The starting design was a 64-residue minibinder, set against a NosD domain-containing protein from Methanoculleus, or possibly one domain of it.

Target: MRNNNVTVWTMGLTMSSSGSVIDGNTFTSPDPLEGIGIEFASAAETLIVNNTFADYKLGFFYSGGSAGNNCIYLNSFIDNWDIEQNGADRYNSTEPVPYTYNGQTYSSPLGNYWSTYDGWYAEDANGNGIGDTPYGCDGYPLMGPWNNGEITYLGGE

Starting binder: SKQKFILTAIYYTDGGFETKEIRADNDDELSEAIKELTAIMEDSEENNPEYAGELKLMIEMKDA

A model of the two together, with the target as the first chain:
């Protein structure tokens, strides 16, 4: 499932598959009180990379539990009421990824952007675009949305 | 393995709720199905705003 722009009326993607790839999609809810972005019914070994999930009541929902070993990174979770995380899944890239941030080039394991990662714990002392403190299961929370090799610089607000 | 998709839309037209199902066997068919159902759902919401909260679009991904 690649490069789709999906408006989800109350329900999103239900996954009952193994070894799938979900890449470059945009999922938006027209109603933030009801929507589910992804329901994990029995999904395993699925790559979820470079997607946007916006305005859901539940960005992720583990209805059947994760079957495990899903890899979830470079996604942007924007203005969702809640997003479940499951410790059986990986919330960062397995290998270092080359990227740019604020005009500089780096290489690191990369997690996801979470719009809710905005408190006192969301500091980036090194200025490398990766938050110093893990966000739940995400050990490499991004300081801005991923965009084609770049972590978006949100500083200077 | 190749993933298969079942798309189900529930929308309101002409005084009743309708259901439309599309099966997609690959990403190109999936993208076409999403565009088709999204257009139907947007039209239903525009013409019948009192039922907007009862419209549903569901996508199931499963192994072949």
């Amino acid at each position: 499932m690649r490069n789709n722009n999906v408006t989800v009326w109350t329900m999103g993607l239900t996954m009952s598959s193994s070894g799938s790839v979900i890449d470059g999609n945009t999922f938006t809810s027209p109603d933030p009180l009801e929507g589910i972005g992804i329901e994990f019914a029995s999904a395993a070994e699925t790559l979820i990379v470079n997607n946007t999930f916006a305005d859901y009541k539940l960005g992720f929902f583990y209805s059947g539990g994760s079957a495990g070993n899903n890899c979830i990174y470079l996604n942007s979770f924007i203005d969702n009421w809640d997003i479940e995380q499951n410790g059986a899944d990986r919330y960062n890239s397995t290998e270092p990824v080359p990227y740019t941030y604020n005009g500089q080039t780096y290489s690191s394991p990369l997690g996801n952007y979470w719009s809710t990662y905005d408190g006192w714990y969301a500091e980036d002392a090194n200025g490398n675009g990766i938050g110093d403190t893990p966000y739940g299961c995400d050990g490499y929370p991004l300081m801005g949305p991923w965009n084609n090799g770049e972590i978006t610089y949100l500083g200077g607000e | 393995s190749k993933q298969k998709f079942i798309l189900t839309a529930i929308y309101y037209t002409d005084g009743g709720f309708e259901t439309k199902e599309i099966r997609a066997d690959n990403d190109d068919e999936l993208s076409e199905a999403i565009k088709e159902l999204t257009a139907i759902m947007e039209d239903s919401e525009e013409n019948n705003p009192e039922y907007a909260g009862e419209l549903k679009l569901m996508i199931e991904m499963k192994d072949a």

All the structures and binding outcomes that follow were computed, and none was measured.

The binder's third strand ran alongside the target, with I59 and M61 making backbone hydrogen bonds to target G12, T14 and S16. Its first helix lay across target M1, N4, V6 and W9, and several binder side chains gathered around that tryptophan. Each variant was built on the baseline, the best design up to that point. Edits always refer to the binder, and target residues are marked as such.

## Variant 1: E45R+K62Y

In the first helix, E45 had hydrogen-bonded to target W9, while K62, on the third strand, had grazed target S16 and S17. The variant ranked higher and became the baseline. R45 rested against W9, Y62 stayed peripheral, and binder M61 gained contact with target M15. Arginine can lie flat on an aromatic ring, which may have helped, though neither edit was tested alone.

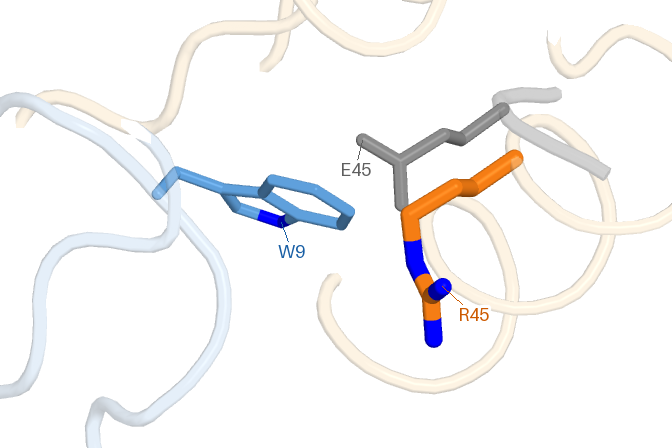
E45R beside target W9, with the old side chain gray, the new one orange and target residues blue. Throughout, dashed lines are the polar contacts of just the one model drawn; the text goes by what most predictions agree on, which may be fewer bonds.

## Variant 2: E42D+K56Q+M58F+D63E

E42, K56 and M58 had only brushed the target's W9 to G12 loop. D63 had touched target S17 and hydrogen-bonded to the S18 backbone. Predicted affinity fell. Q56 and F58 settled against target T10 and M11, but D42 drifted out of contact and the longer E63 lost the hydrogen bond, possibly outweighing those gains.

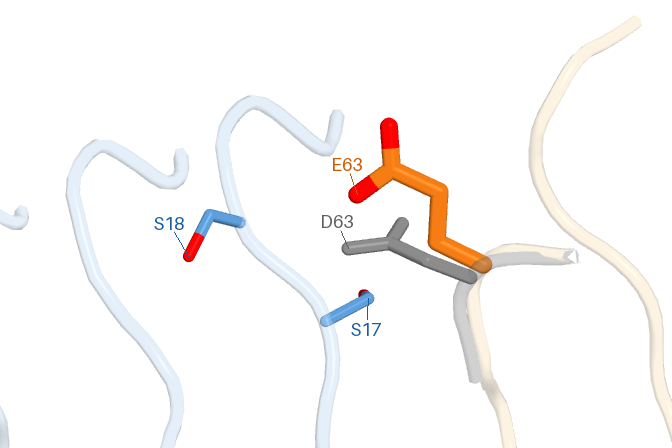
D63E with target S17 and S18.

## Variant 3: I34V+I59W

Helix residue I34 had covered target N4 and V6. I59 had nestled against target V6 and L13 while pairing its backbone with G12 and T14. This variant was far less likely to bind, by the model, which could not place it reliably. Tryptophan may have crowded the paired strands, and valine may have left a gap.

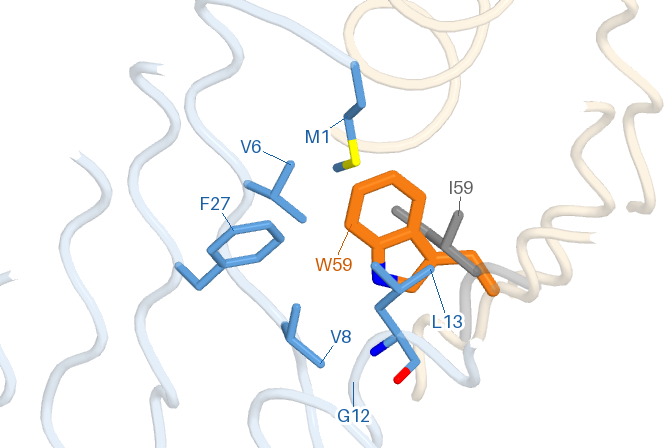
I59W among target residues including V6, V8, G12 and L13.

## Variant 4: R45Y+M58Y+E60N+D63R

R45 had leaned on target W9, and D63 had held target S17 and S18. M58 and E60 made only glancing contacts. The variant came out behind in the prediction. Y58 met target M11, N60 hydrogen-bonded to S16, and R63 to the S18 and G19 backbone. However, Y45 scarcely reached W9, and binder Q3 lost its packing against target S20. The new hydrogen bonds apparently did not compensate.

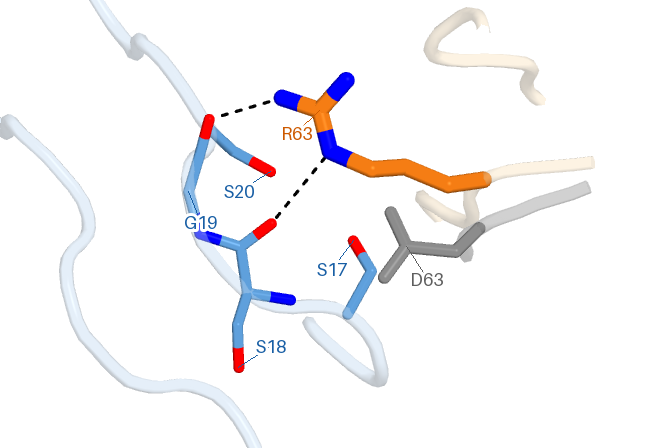
D63R beside target S17, S18, G19 and S20.

## Variant 5: L57F+M61P

Loop residue L57 had rested on target W9. M61 had paired with the backbone of target T14 and S16, its side chain against M15, S20 and I22. Predicted affinity dropped steeply, and no dependable pose emerged. Proline lacks the backbone NH needed for strand pairing, a likely cause, although L57F may have contributed.

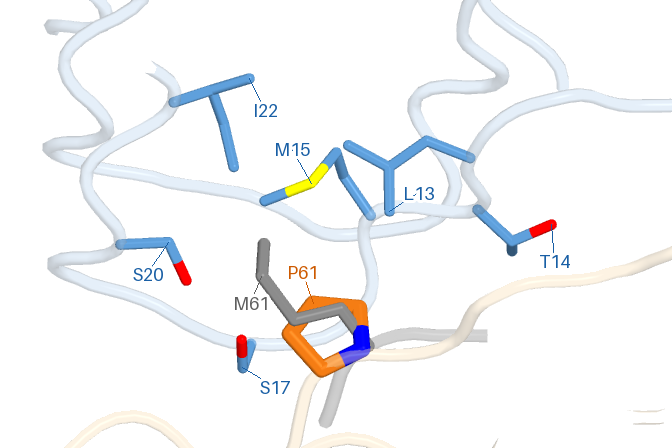
M61P near target T14, M15, S20 and I22.

## Variant 6: L57M+I59Q

These edits replaced the leucine on target W9 and the isoleucine against target V6 and L13. The pair was predicted to diminish binding greatly, and the binder's placement became uncertain. Glutamine plausibly put a polar amide on a hydrophobic patch with little to hydrogen-bond to.

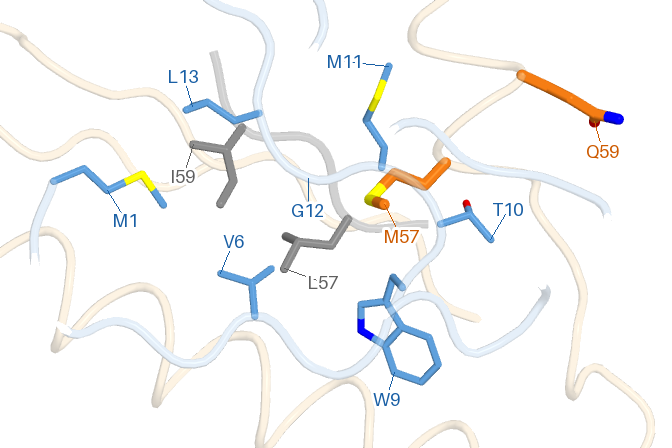
L57M+I59Q overlaid on the baseline's pose, near target V6, W9 and L13.

## Variant 7: S31N+T38V+L57R+D63E

S31 had hydrogen-bonded to target N4, L57 had touched target W9, and D63 had engaged target S17 and S18. T38 had no lasting contact. The variant ranked far lower, without a trustworthy pose. With three contact sites disturbed at once, no single edit could be blamed.

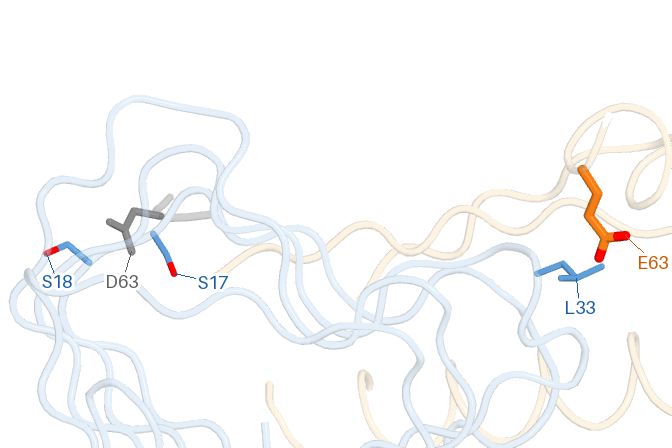
D63E overlaid on the baseline's pose, beside target S17 and S18.

## Variant 8: L57N

This lone edit swapped the leucine on target W9 for a polar residue of similar size. Predicted affinity rose, and L57N joined the baseline. N57 only skimmed target V8 through M11, so the contacts did not explain the gain. Asparagine may simply have suited a loop with exposed backbone groups.

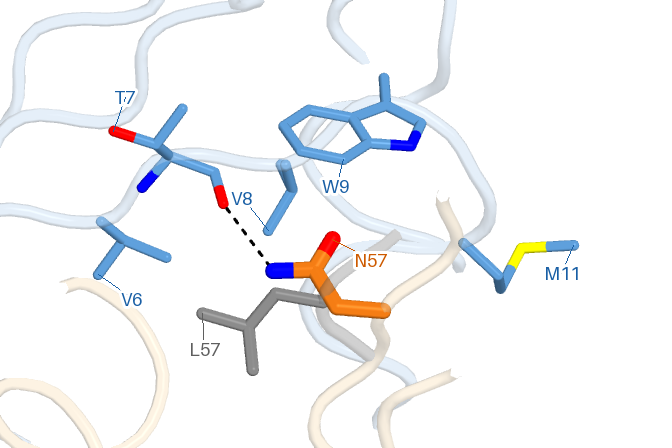
L57N beside target V8, W9 and M11.

## Variant 9: K4Y+M41V+E42K+L55V

K4 in the first strand and M41 and E42 in the helix had no persistent target contacts, and L55 had just grazed target T10. The variant came out ahead in the prediction, and all four edits were kept.

V41 and K42 now met target V8, while Y4 stayed clear and V55 remained marginal. Elsewhere, binder F5 reached target L13, R45 hydrogen-bonded to the target P30 backbone, and N57 paired with the target T10 backbone. The interface seemed to have settled differently around the target loop, an effect not traceable to one edit.

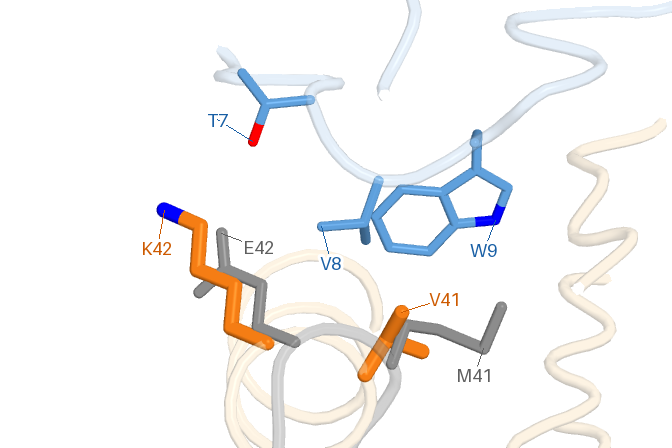
M41V+E42K beside target T7, V8 and W9.

## Variant 10: V41M+N57F+M58R+Y62K

V41 had touched target V8, and N57 had hydrogen-bonded to the backbone of target V8, T10 and M11. M58 had contacted target W9 and M11, and Y62 target S16. By the model, binding became much less likely. F57 kept only the M11 bond, M41 shifted to W9, R58 stayed on M11, and K62 loosened. Binder F5, L37 and T38 also lost contacts, suggesting that the arrangement around the loop had come undone.

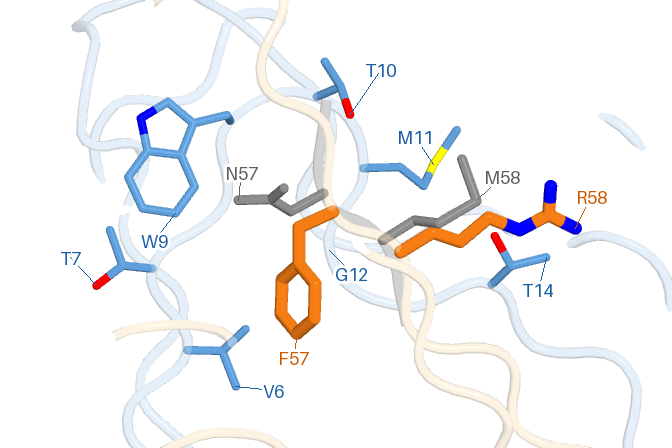
N57F+M58R with target residues including W9, T10 and M11.

## Variant 11: T8L+D27E+A52Q+Y62F

D27 had hydrogen-bonded to the target M1 backbone, and Y62 had lain against target S16. T8 and A52 had brushed target W9 and D31, respectively. Predicted affinity fell sharply, with no credible placement. Lengthening D27 might have spoiled its hydrogen bond, but the cause remained unresolved.

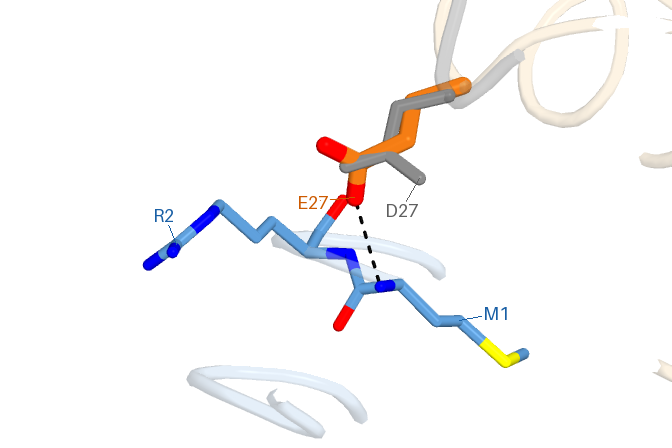
D27E beside target M1 and R2.

## Variant 12: K42F+R45E+A52S+N57L

K42 had touched target V8. R45 had engaged target P30 and formed a salt bridge with D31, which A52 grazed. N57 had gripped the target loop's backbone. The variant finished far behind in the prediction. F42, E45 and, faintly, S52 turned to target W9, while L57 merely leaned on V8. Losing the salt bridge and the loop hydrogen bonds probably cost more than the new contacts offered.

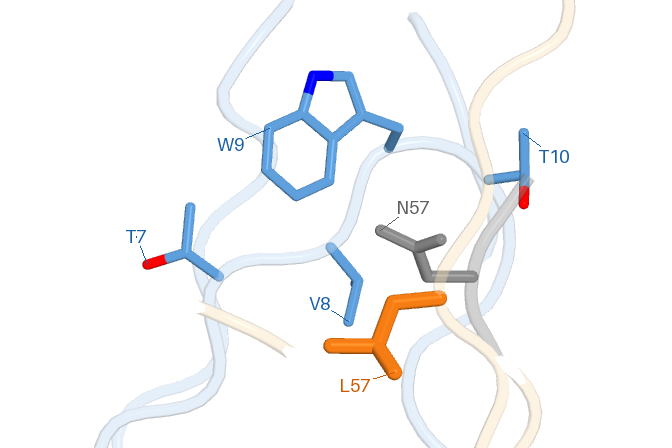
N57L alongside target T7, V8, W9 and T10.

## Variant 13: M58R

M58 had made a backbone hydrogen bond to target W9 and rested against target M11. Predicted affinity was essentially unchanged, and the baseline stayed. R58 kept both contacts, presumably because the bond needed only backbone and arginine's long stem could stand in for methionine.

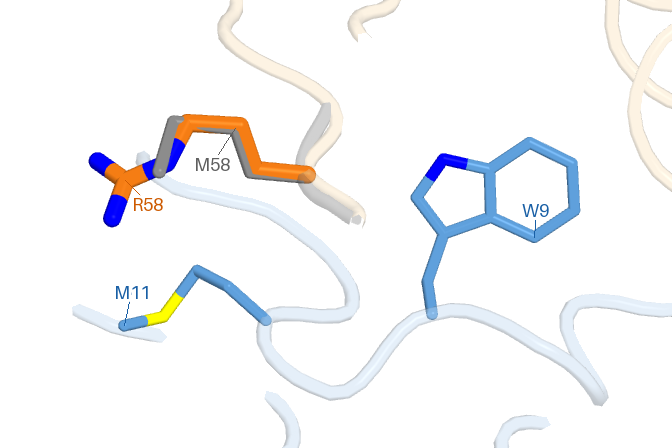
M58R with target W9 and M11.

## Variant 14: N57F+M58R

This paired the same M58R edit with replacement of N57, the hydrogen-bonding partner of target V8, T10 and M11. It ranked far lower. F57 touched target V8 but made none of those bonds, and R58 slipped from W9. Since M58R alone had been neutral, N57F was the likely culprit: a phenyl ring cannot replace an amide's hydrogen bonding.

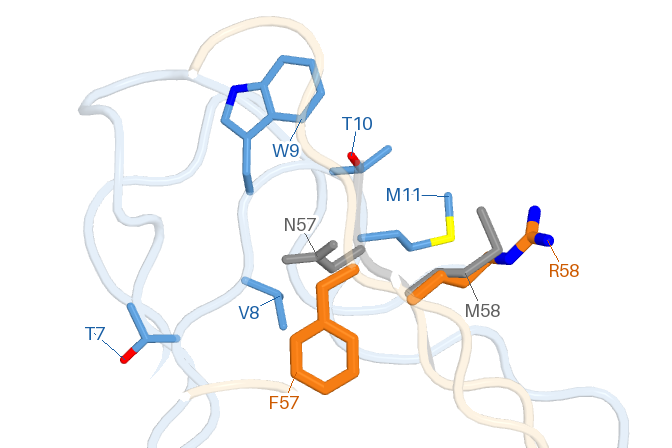
N57F+M58R beside the target loop from T7 to M11.

## Variant 15: L37Q+V55L+E60A+D63V

Helix residue L37 had pressed against target W9, and D63 had held target S17 and S18. V55 and E60 had lightly touched target T10 and T14. The edits were predicted to diminish binding severely, leaving the pose in doubt. A polar residue at a hydrophobic contact, and the reverse at position 63, could both have hurt.

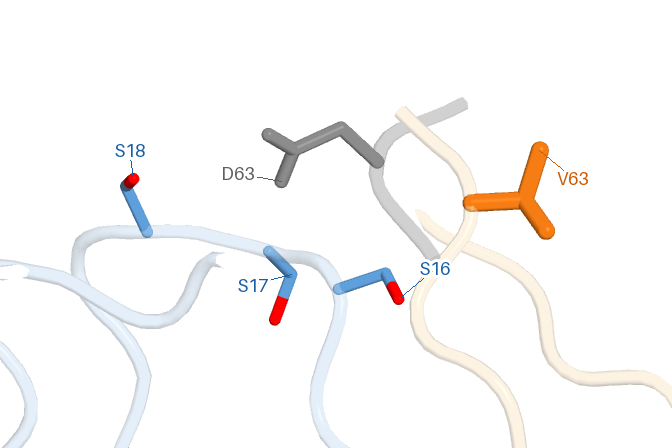
D63V overlaid on the baseline's pose, near target S16, S17 and S18.

## Variant 16: F5W

In the first strand, F5 had sat against target M1 and L13. The variant ranked about level with the baseline and was not adopted. W5 touched both residues only lightly, so the larger ring appeared tolerated without adding anything.

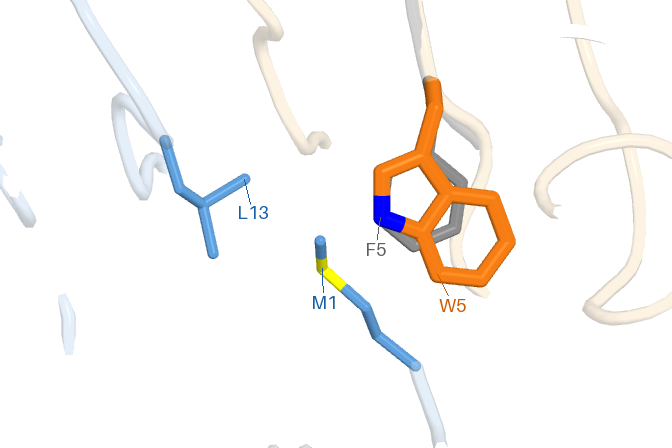
F5W with target M1 and L13.

## Variant 17: Q3T+I59N

Q3 had hydrogen-bonded to the target S18 backbone. I59 had lain against target W9 and L13, pairing with the M11 and T14 backbone. The model found this variant far less likely to bind and could not position it with confidence. As with glutamine earlier, a polar side chain probably suited position 59 poorly, though the shorter T3 may also have mattered.

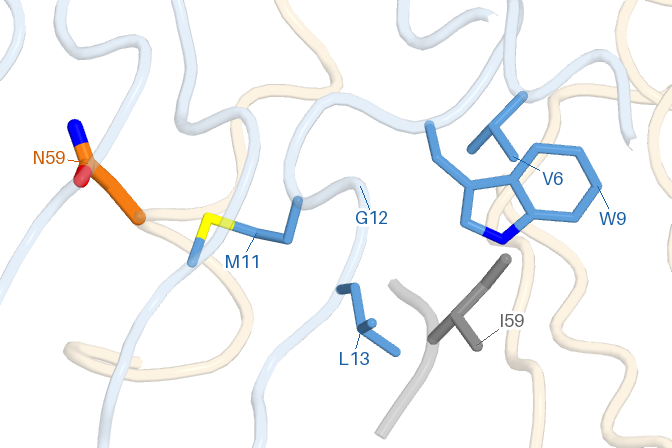
I59N overlaid on the baseline's pose, near target W9, M11 and L13.

## The design and its target

Variant 9 was the best overall, carrying K4Y+M41V+E42K+E45R+L55V+L57N+K62Y. It ranked far above the start, with a confidently predicted interface.

Final binder: SKQYFILTAIYYTDGGFETKEIRADNDDELSEAIKELTAIVKDSRENNPEYAGEVKNMIEMYDA

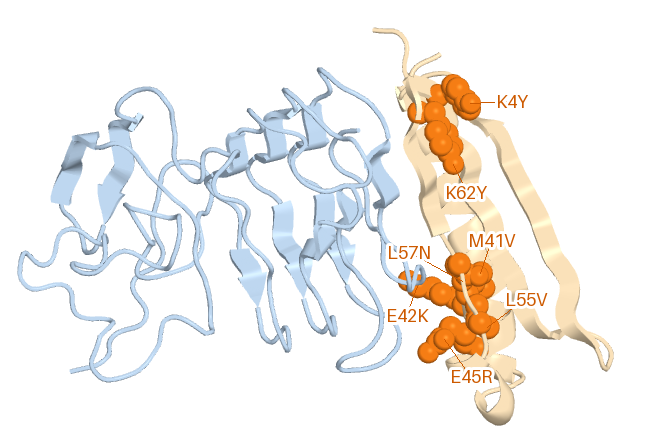
The final complex, with the target pale blue, the binder pale orange and side chains that differ from the start as orange spheres.

The predictions favored a binder strand paired with the target backbone from M11 to S16, with I59 against target W9 and L13, and M61 against target M15 and I22. Asparagine at 57, hydrogen-bonding to the target loop, had the clearest support. Along the helix, they favored hydrophobic I34, L37 and V41 around target V8 and W9, and a positive R45 facing target D31. Polar Q3, D27, S31 and D63 supplied hydrogen bonds at the edges, while position 58 accepted arginine and position 5 tryptophan.

The predictions argued against hydrophobic replacements for N57. With less certainty, since these edits came in groups, they also disfavored polar or oversized residues at 59, proline at 61, a negative charge at 45 and replacing D63.